# Replacements in a minibinder against peptide-methionine (S)-S-oxide reductase

The target was a bacterial peptide-methionine (S)-S-oxide reductase.

Target sequence: MKLEKIGFGGGCHWCTEAVFQYLNGVDKVEQGYISTSSKPELFYEAVIVHFDPKIISQKTLIRIHLSTHKSSSDHSMRYKYLSAVYSFEQDQHAEAESILSNLSEQDKKFITRVYKFGDFKASREEIRNYYATDPKRPFCRSYIQPKLEFLDKKFSKYLKNNPKG

Starting binder sequence: MSRRLRRRLLRRLHRRLRRRLLRRFRRRLRRRGGFTKYSEEEKEEMLDFVMYSYQDMNGMEVDELTEDDLDYIYEVFAEMVLPKR

The predicted pose of the binder on its target:
């Protein structure tokens, strides 16, 4: 079995971590900060998602990301929350750009762009798996739970704990 | 006002509000009897994180936050910095 990697940014990485950890076919989510290859010194909140493409596709992961963060909003906080897909391979990069282009034509204009991965800094250990450790905390109830409920409604067949599979 | 100048202004306002809120929240947190294990710098970073997360999720800029928004931010911040009862 060969896992692939893809990075995502655009909102709080506690929220992003929880979203992708909820999905079937996602083996590991690394919470931290990612830079782009063009500006490797500038880091943004992000995650690296390790997934099995036989179970969940890159397209589905991108659709979920676009649906679970403010992907159309160019607000002033983008210097911390770059709205991004981070590619690790040339073919992955080209495919991700095609996916974003096609989805923008069908729905709405996304500010999300594909960037080549630069570097990664892991979060402090104490804040990793924030939702999984205690989902009853106010942050989890206020910010994370609504995103998971959205996934339950709109992406139910891709969820790790779906009884129907 | 240019978009670049407005964004610089909003970041400055964010830092001022964060500083004011931390002083206000510290006063409230003392009354709740909690000594926290976090340094003042760590508390500042944590409040910054909650403020930005709230704004991003609600599509708001810092100059749009109301007192009700700040009360919500306080609740989340307090749960992060206080020990579990």
């Amino acid at each position: 079995m060969k896992l692939e990697k893809i990075g995502f940014g655009g909102g709080c990485h506690w929220c992003t971590e929880a979203v992708f950890q909820y999905l079937n076919g996602v083996d590991k989510v690394e919470q931290g900060y990612i830079s782009t290859s063009s500006k490797p010194e500038l880091f943004y909140e992000a995650v690296i998602v390790h997934f099995d493409p036989k179970i969940i596709s890159q397209k589905t992961l991108i659709r979920i990301h676009l649906s679970t963060h403010k992907s159309s909003s160019d607000h002033s906080m983008r210097y911390k929350y770059l709205s991004a897909v981070y590619s690790f391979e040339q073919d992955q990069h080209a495919e991700a750009e095609s996916i974003l282009s096609n989805l923008s034509e069908q729905d709405k204009k996304f500010i999300t762009r594909v960037y080549k991965f630069g570097d990664f800094k892991a979060s402090r250990e104490e804040i990793r798996n924030y939702y999984a450790t205690d989902p009853k905390r106010p942050f989890c109830r206020s910010y994370i739970q609504p995103k998971l409920e959205f996934l339950d409604k709109k992406f139910s067949k891709y969820l790790k704990n779906n009884p129907k599979g | 006002m240019s978009r670049r100048l407005r964004r610089r202004l909003l970041r400055r306002l964010h830092r001022r509000l964060r500083r004011r809120l931390l002083r206000r929240f510290r006063r409230r947190l003392r009354r709740r009897g909690g000594f926290t294990k976090y340094s003042e710098e760590e508390k500042e970073e944590m409040l910054d994180f909650v403020m930005y997360s709230y704004q991003d999720m609600n599509g708001m800029e810092v100059d749009e936050l109301t007192e009700d928004d700040l009360d919500y931010i306080y609740e989340v911040f307090a749960e992060m910095v206080l020990p579990k009862r």

Nothing was measured in a lab: every structure and outcome here was a computer prediction.

## Mutant 1: Q55V and Y72W

In the starting binder, Q55 on helix 2 rested against target M77, while Y72 on helix 3 touched target Y143 and hydrogen-bonded to S142. The mutant underperformed the start in silico. It had no reliably predicted pose, so contacts could not explain the loss, and the start remained the running best.

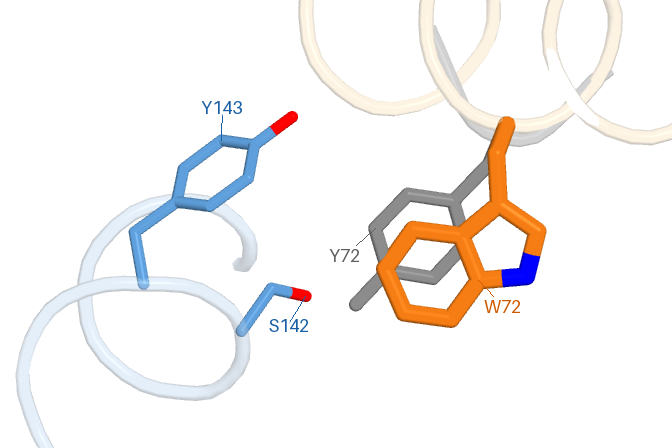
Y72W is overlaid on the earlier pose, with the old side chain gray, the new one orange, and target S142 and Y143 blue. Throughout, dashed lines are the polar contacts of just the one model drawn; the text counts only contacts that most of the models share.

## Mutant 2: D56Y and E61N

Binder D56, on helix 2, made a salt bridge to target R78, hydrogen-bonded to H75 and touched Y81. The binder's loop residue E61 hydrogen-bonded to the backbone and side chain of target S76. The mutant was far less likely to bind, by the model. Its placement was uncertain, but removing both carboxylates plausibly disrupted this polar network.

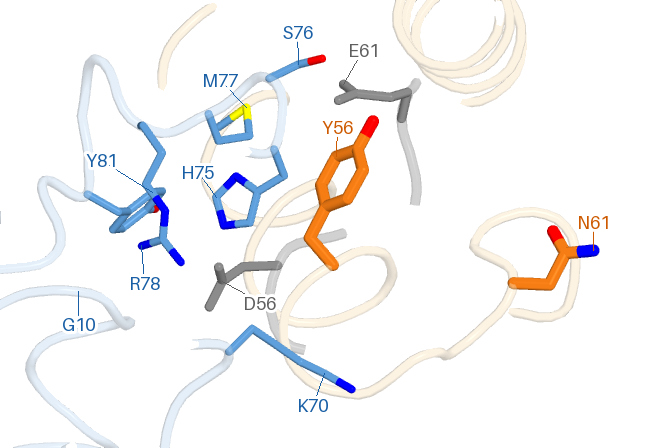
D56Y and E61N are shown with target residues including H75, S76, R78 and Y81.

## Mutant 3: Y54L and D56Y

On binder helix 2, Y54 lay against target Y143, and D56 paired with target R78. Replacing them was computed to be unfavorable. No dependable pose emerged, though a second loss involving D56Y suggested that a bulky neutral ring substituted poorly for a small acid.

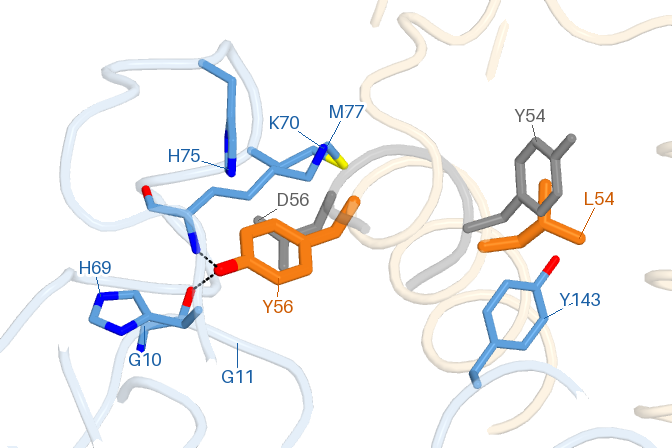
Y54L and D56Y appear with target residues including H69, K70, H75 and Y143.

## Mutant 4: V50Y and E61Y

Binder V50, on helix 2, had no consistent target contact, whereas E61 held target S76. The mutant underperformed the running best by a wide margin in silico. The model could not place it reliably; crowding by either tyrosine and lost hydrogen bonds were both possible causes.

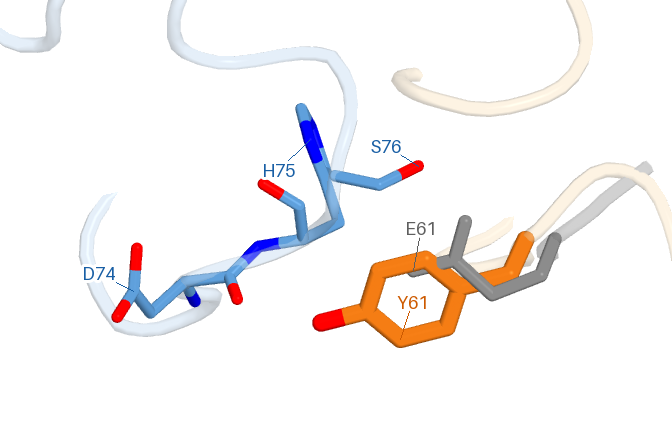
E61Y is overlaid on the earlier pose beside target D74, H75 and S76.

## Mutant 5: Y72W and E75D

Both replacements fell on binder helix 3, where Y72 contacted target S142 and Y143 and E75 had no regular partner. The mutant was about as likely to bind as the running best, by the model, and was not kept. W72 lost the hydrogen bond but touched target P138, S142 and Y143. Elsewhere, binder K37 paired with target E126, and binder S53 hydrogen-bonded to target Y81. Tryptophan seemed tolerable here, which cast suspicion on Q55V in mutant 1.

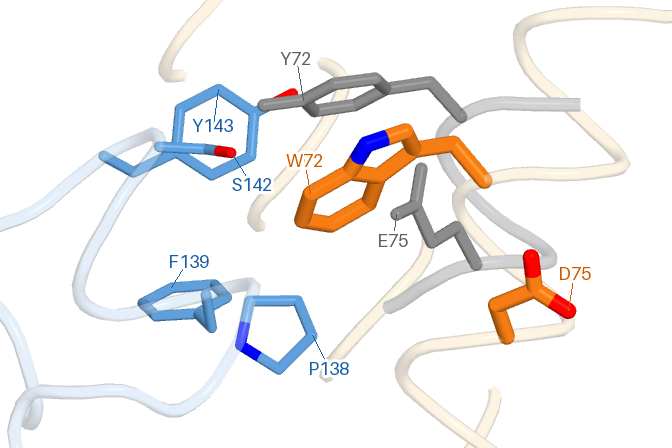
Y72W and E75D are shown with target P138, F139, S142 and Y143.

## Mutant 6: R7K and E61L

Binder R7, on helix 1, formed a salt bridge with target D74 and touched S76, the partner of binder E61. The pair of replacements was computed to be unfavorable. The pose was unresolved, but lysine preserved the charge while leucine's side chain could not hydrogen-bond, making E61L the likelier cause.

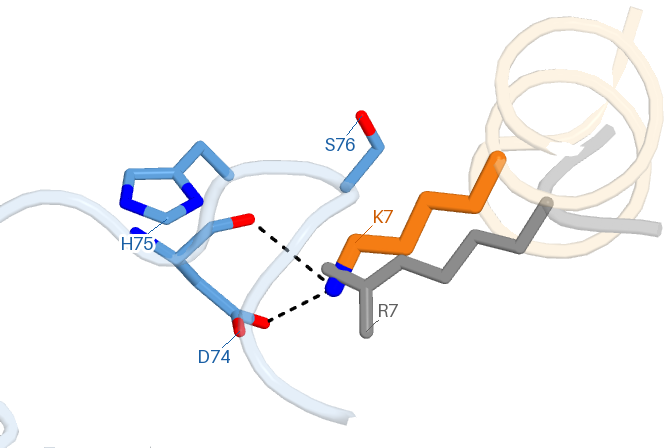
R7K appears beside target D74, H75 and S76.

## Mutant 7: E61Y and K84E

These replacements both lay in binder loops: E61 bonded to target S76, and K84 only grazed target D134. By the model, the mutant was less likely to bind. It gave no trustworthy contacts, though its milder loss compared with mutant 4 hinted that V50Y had carried a cost of its own.

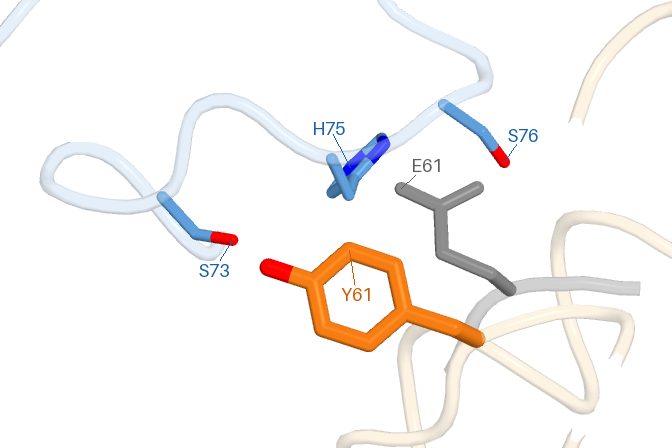
E61Y is shown near target S73, H75 and S76.

## Mutant 8: E61K and E79D

Binder E61 hydrogen-bonded to target S76, and E79 on binder helix 3 leaned on target P138. This mutant underperformed in silico and had no clear pose. A lysine side chain cannot accept hydrogen bonds as glutamate does, which may have mattered, although the shorter acid at 79 was not tested separately.

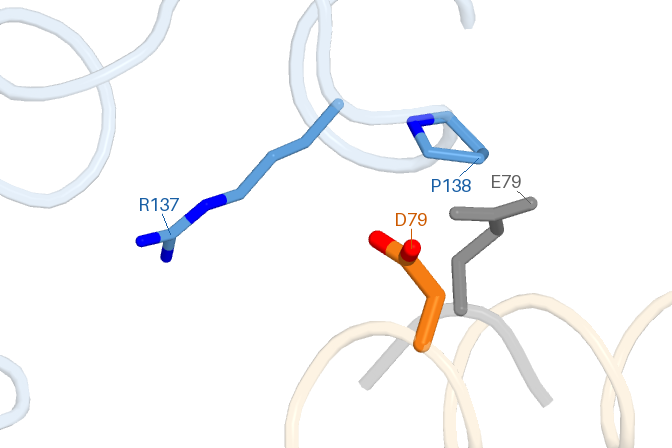
E79D appears with target R137 and P138.

## Mutant 9: R7K and E61V

Binder R7 and E61 both met the target loop carrying D74 and S76. Replacing them with lysine and valine was computed to be unfavorable. The binding geometry was uncertain, but the result fitted the idea that this polar loop needed a hydrogen-bond acceptor at binder position 61.

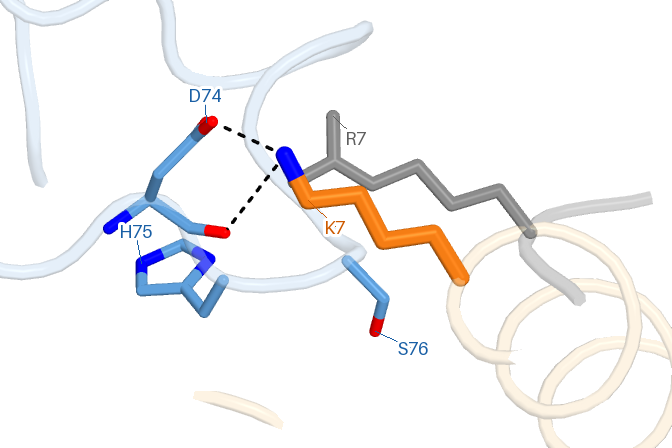
R7K is drawn with target D74, H75 and S76.

## Mutant 10: R11Y and Y52D

R11 on binder helix 1 touched target Y79. Y52 on helix 2 hydrogen-bonded to that same residue and nestled against target M77, K80 and Y81. The mutant was less likely to bind, by the model, leaving the start as the running best. No pose was dependable, but a small aspartate probably could not cover the surface that the ring had.

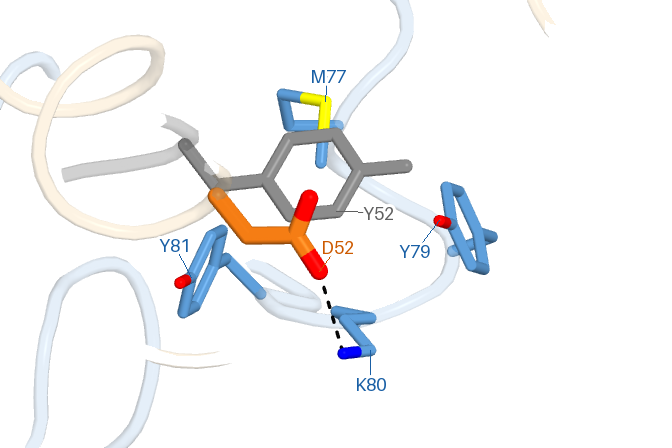
Y52D is shown among target M77, Y79, K80 and Y81.

## Mutant 11: Y72M and E79K

On binder helix 3, Y72 engaged target S142 and Y143, and E79 touched target P138. The mutant outperformed the start in silico and became the running best.

K79 still touched target P138, M72 made no lasting contact, and the binder shifted. Binder H14 reached target M77, and binder E45 hydrogen-bonded to target Y33 while approaching the like charge of the target's own E45. Some contacts disappeared, including the hydrogen bond from binder D56 to target H75. The gain may have come from this repositioning, but neither replacement could be credited alone.

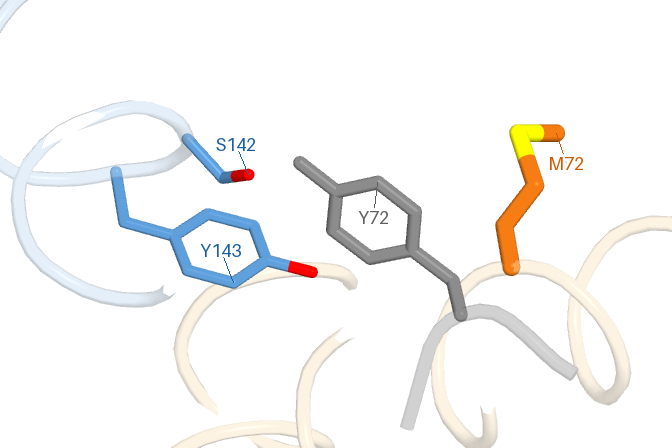
Y72M appears beside target S142 and Y143.

## Mutant 12: R7K and D48P

In the new running best, binder R7 formed a salt bridge with target D74, and binder D48 formed one with target K80. The replacements were computed to be strongly unfavorable. No reliable pose was found. Proline lacks both the charge and the backbone NH of aspartate, so it may have distorted helix 2 as well as removing a salt bridge.

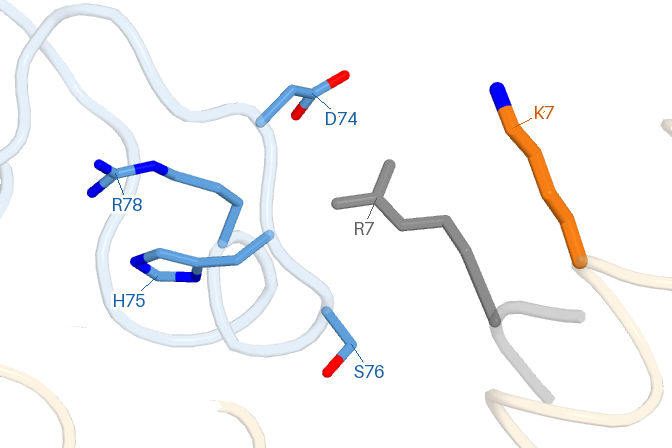
R7K is overlaid on the earlier pose near target D74, H75, S76 and R78.

## Mutant 13: L47A and F49K

On binder helix 2, L47 had no persistent target contact, while F49 sat against target C12, W14, E45 and F139. The mutant was far more likely to bind, by the model, and both replacements joined the running best.

K49 still touched target C12 and W14, and added a hydrogen bond to H13 and a salt bridge to target E45. Binder E45 was relieved of its like-charge neighbor and paired with target R124. Binder R11 and Q55 gained hydrogen bonds to the target's S76 backbone and H75, respectively, while binder Y52 lost its bond to H75. Lysine probably suited the site by offering a hydrocarbon stem for packing and a charged tip for the acid. A47 gained no contact, but an indirect contribution remained possible.

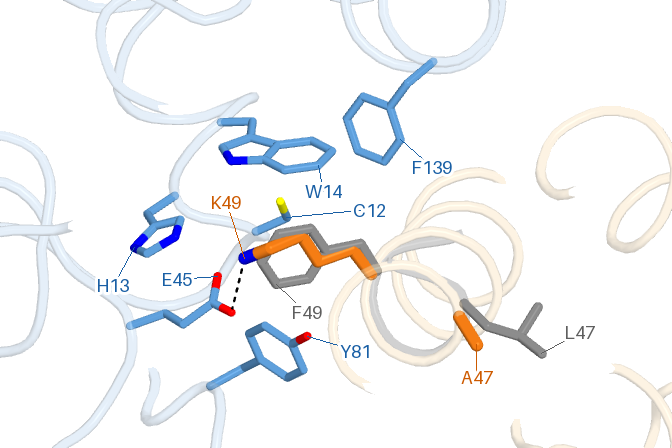
F49K and L47A are shown with target C12, H13, W14, E45, Y81 and F139.

## Mutant 14: K49R and Y54M

Binder K49 linked target H13 and E45 while touching C12 and W14, and binder Y54 rested on target Y143. In silico, the mutant greatly underperformed the running best. R49 kept the salt bridge and reached target F139 but lacked the bond to H13, while M54 still touched Y143. Binder R11 and Q55 lost their hydrogen bonds, and binder E42 its salt bridge to target R124. Arginine's broader tip may have fitted poorly, though losing the ring at 54 could also have been responsible.

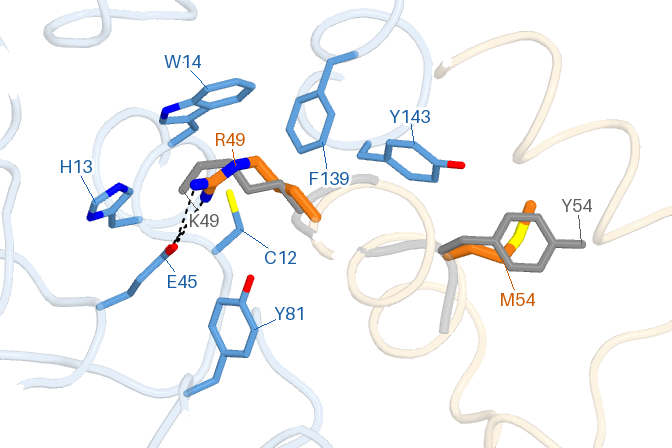
K49R and Y54M appear with target residues including H13, W14, E45 and Y143.

## Mutant 15: G59A and M60W

In the binder loop after helix 2, G59 brushed target K70, and the backbone of M60 hydrogen-bonded to target H75. These replacements were computed to be highly unfavorable. A59 pressed against target K70, but W60 only skimmed M77, and the backbone bond vanished along with the hydrogen bonds of binder R11 and Q55. The loop's shape may have depended on glycine's flexibility or left little room for tryptophan.

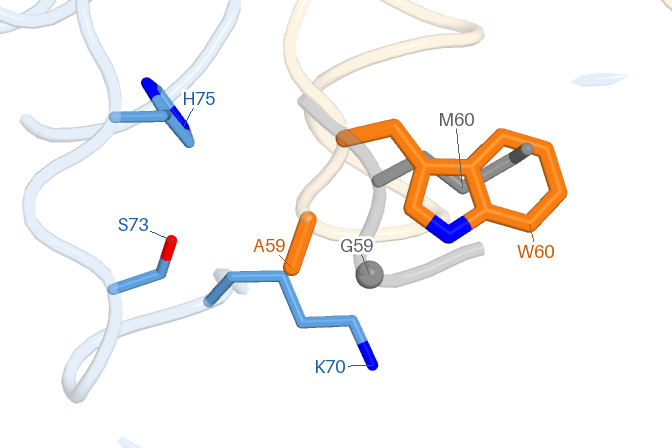
G59A and M60W are drawn near target K70, S73 and H75.

## Mutant 16: Q55M and E61D

Binder Q55 hydrogen-bonded to target H75, while binder E61 touched H75 and bonded to S76. The model rated the mutant less likely to bind. D61 retained the glutamate's contacts, whereas M55 lost the hydrogen bond and scarcely reached target M77. Binder Y52 regained its bond to target H75, but binder R11, E42 and V50 each lost an interaction. This pointed toward the missing amide at 55, without excluding a cost from the shorter acid.

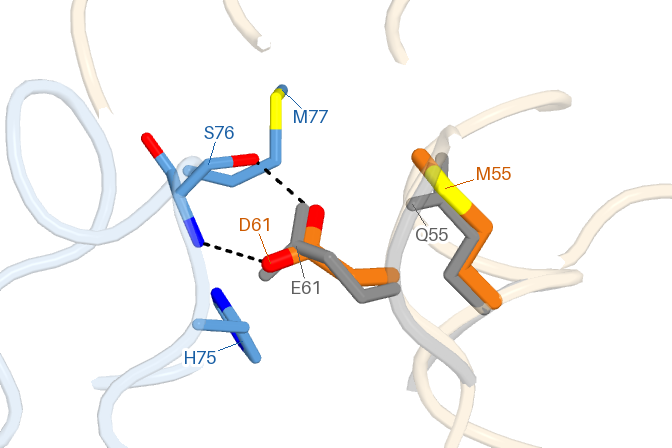
Q55M and E61D are shown beside target H75, S76 and M77.

## Mutant 17: K49I and K84R

Binder K49 made polar contacts with target H13 and E45, while K84, near the binder's C-terminus, had no stable partner. The mutant was far less likely to bind, by the model. I49 lay against target C12, W14 and F139 but made neither polar contact, and binder Q55 and M60 lost their bonds to target H75. A new salt bridge from R84 to target D134 apparently could not compensate, suggesting that packing alone was insufficient at position 49.

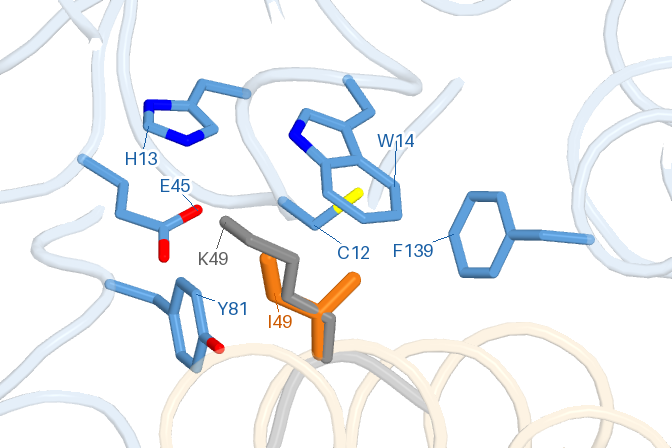
K49I appears among target C12, H13, W14, E45, Y81 and F139.

## The resulting design and the target's preferences

The best design overall was mutant 13, carrying L47A, F49K, Y72M and E79K. It far outperformed the start in silico, and its interface was predicted with confidence.

Final binder sequence: MSRRLRRRLLRRLHRRLRRRLLRRFRRRLRRRGGFTKYSEEEKEEMADKVMYSYQDMNGMEVDELTEDDLDMIYEVFAKMVLPKR

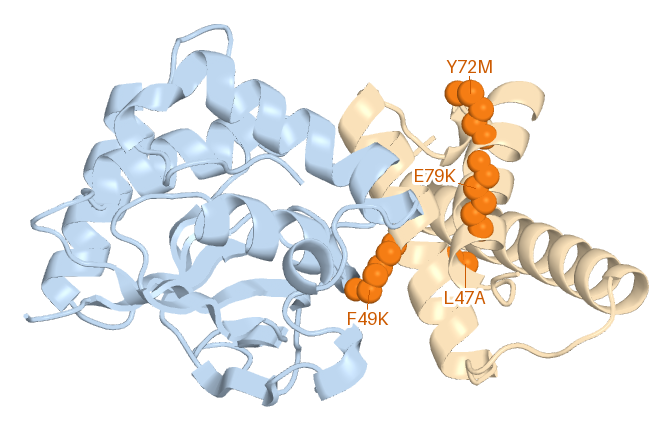
The whole final complex is shown with the target pale blue, the binder pale orange, and side chains that differ from the start as orange spheres.

The predictions favored an interface carried mainly by binder helix 2, with lysine at 49 to pack against target C12 and W14 while bonding to H13 and E45. Acids at binder 42 and 45 met target R124, and those at 48 and 56 met target K80 and K147. Binder Y52 combined ring packing with hydrogen bonds to target G10 and R78. Binder V50, Y54, M57, V76 and M80 supplied largely nonpolar surface for the target patch around P138, F139 and Y143. On helix 3, methionine at 72 and lysine at 79 were favored as a pair.

At target H75 and S76, the predictions favored hydrogen-bond partners: arginine at binder 11, glutamine at 55, the backbone at 60 and glutamate at 61. They argued against removing the acids at 56 and 61, and against proline at 48, arginine or isoleucine at 49, aspartate at 52, nonpolar residues at 55, and added bulk at 59 and 60. Because every replacement came with a partner, each of these single-position preferences remained an inference.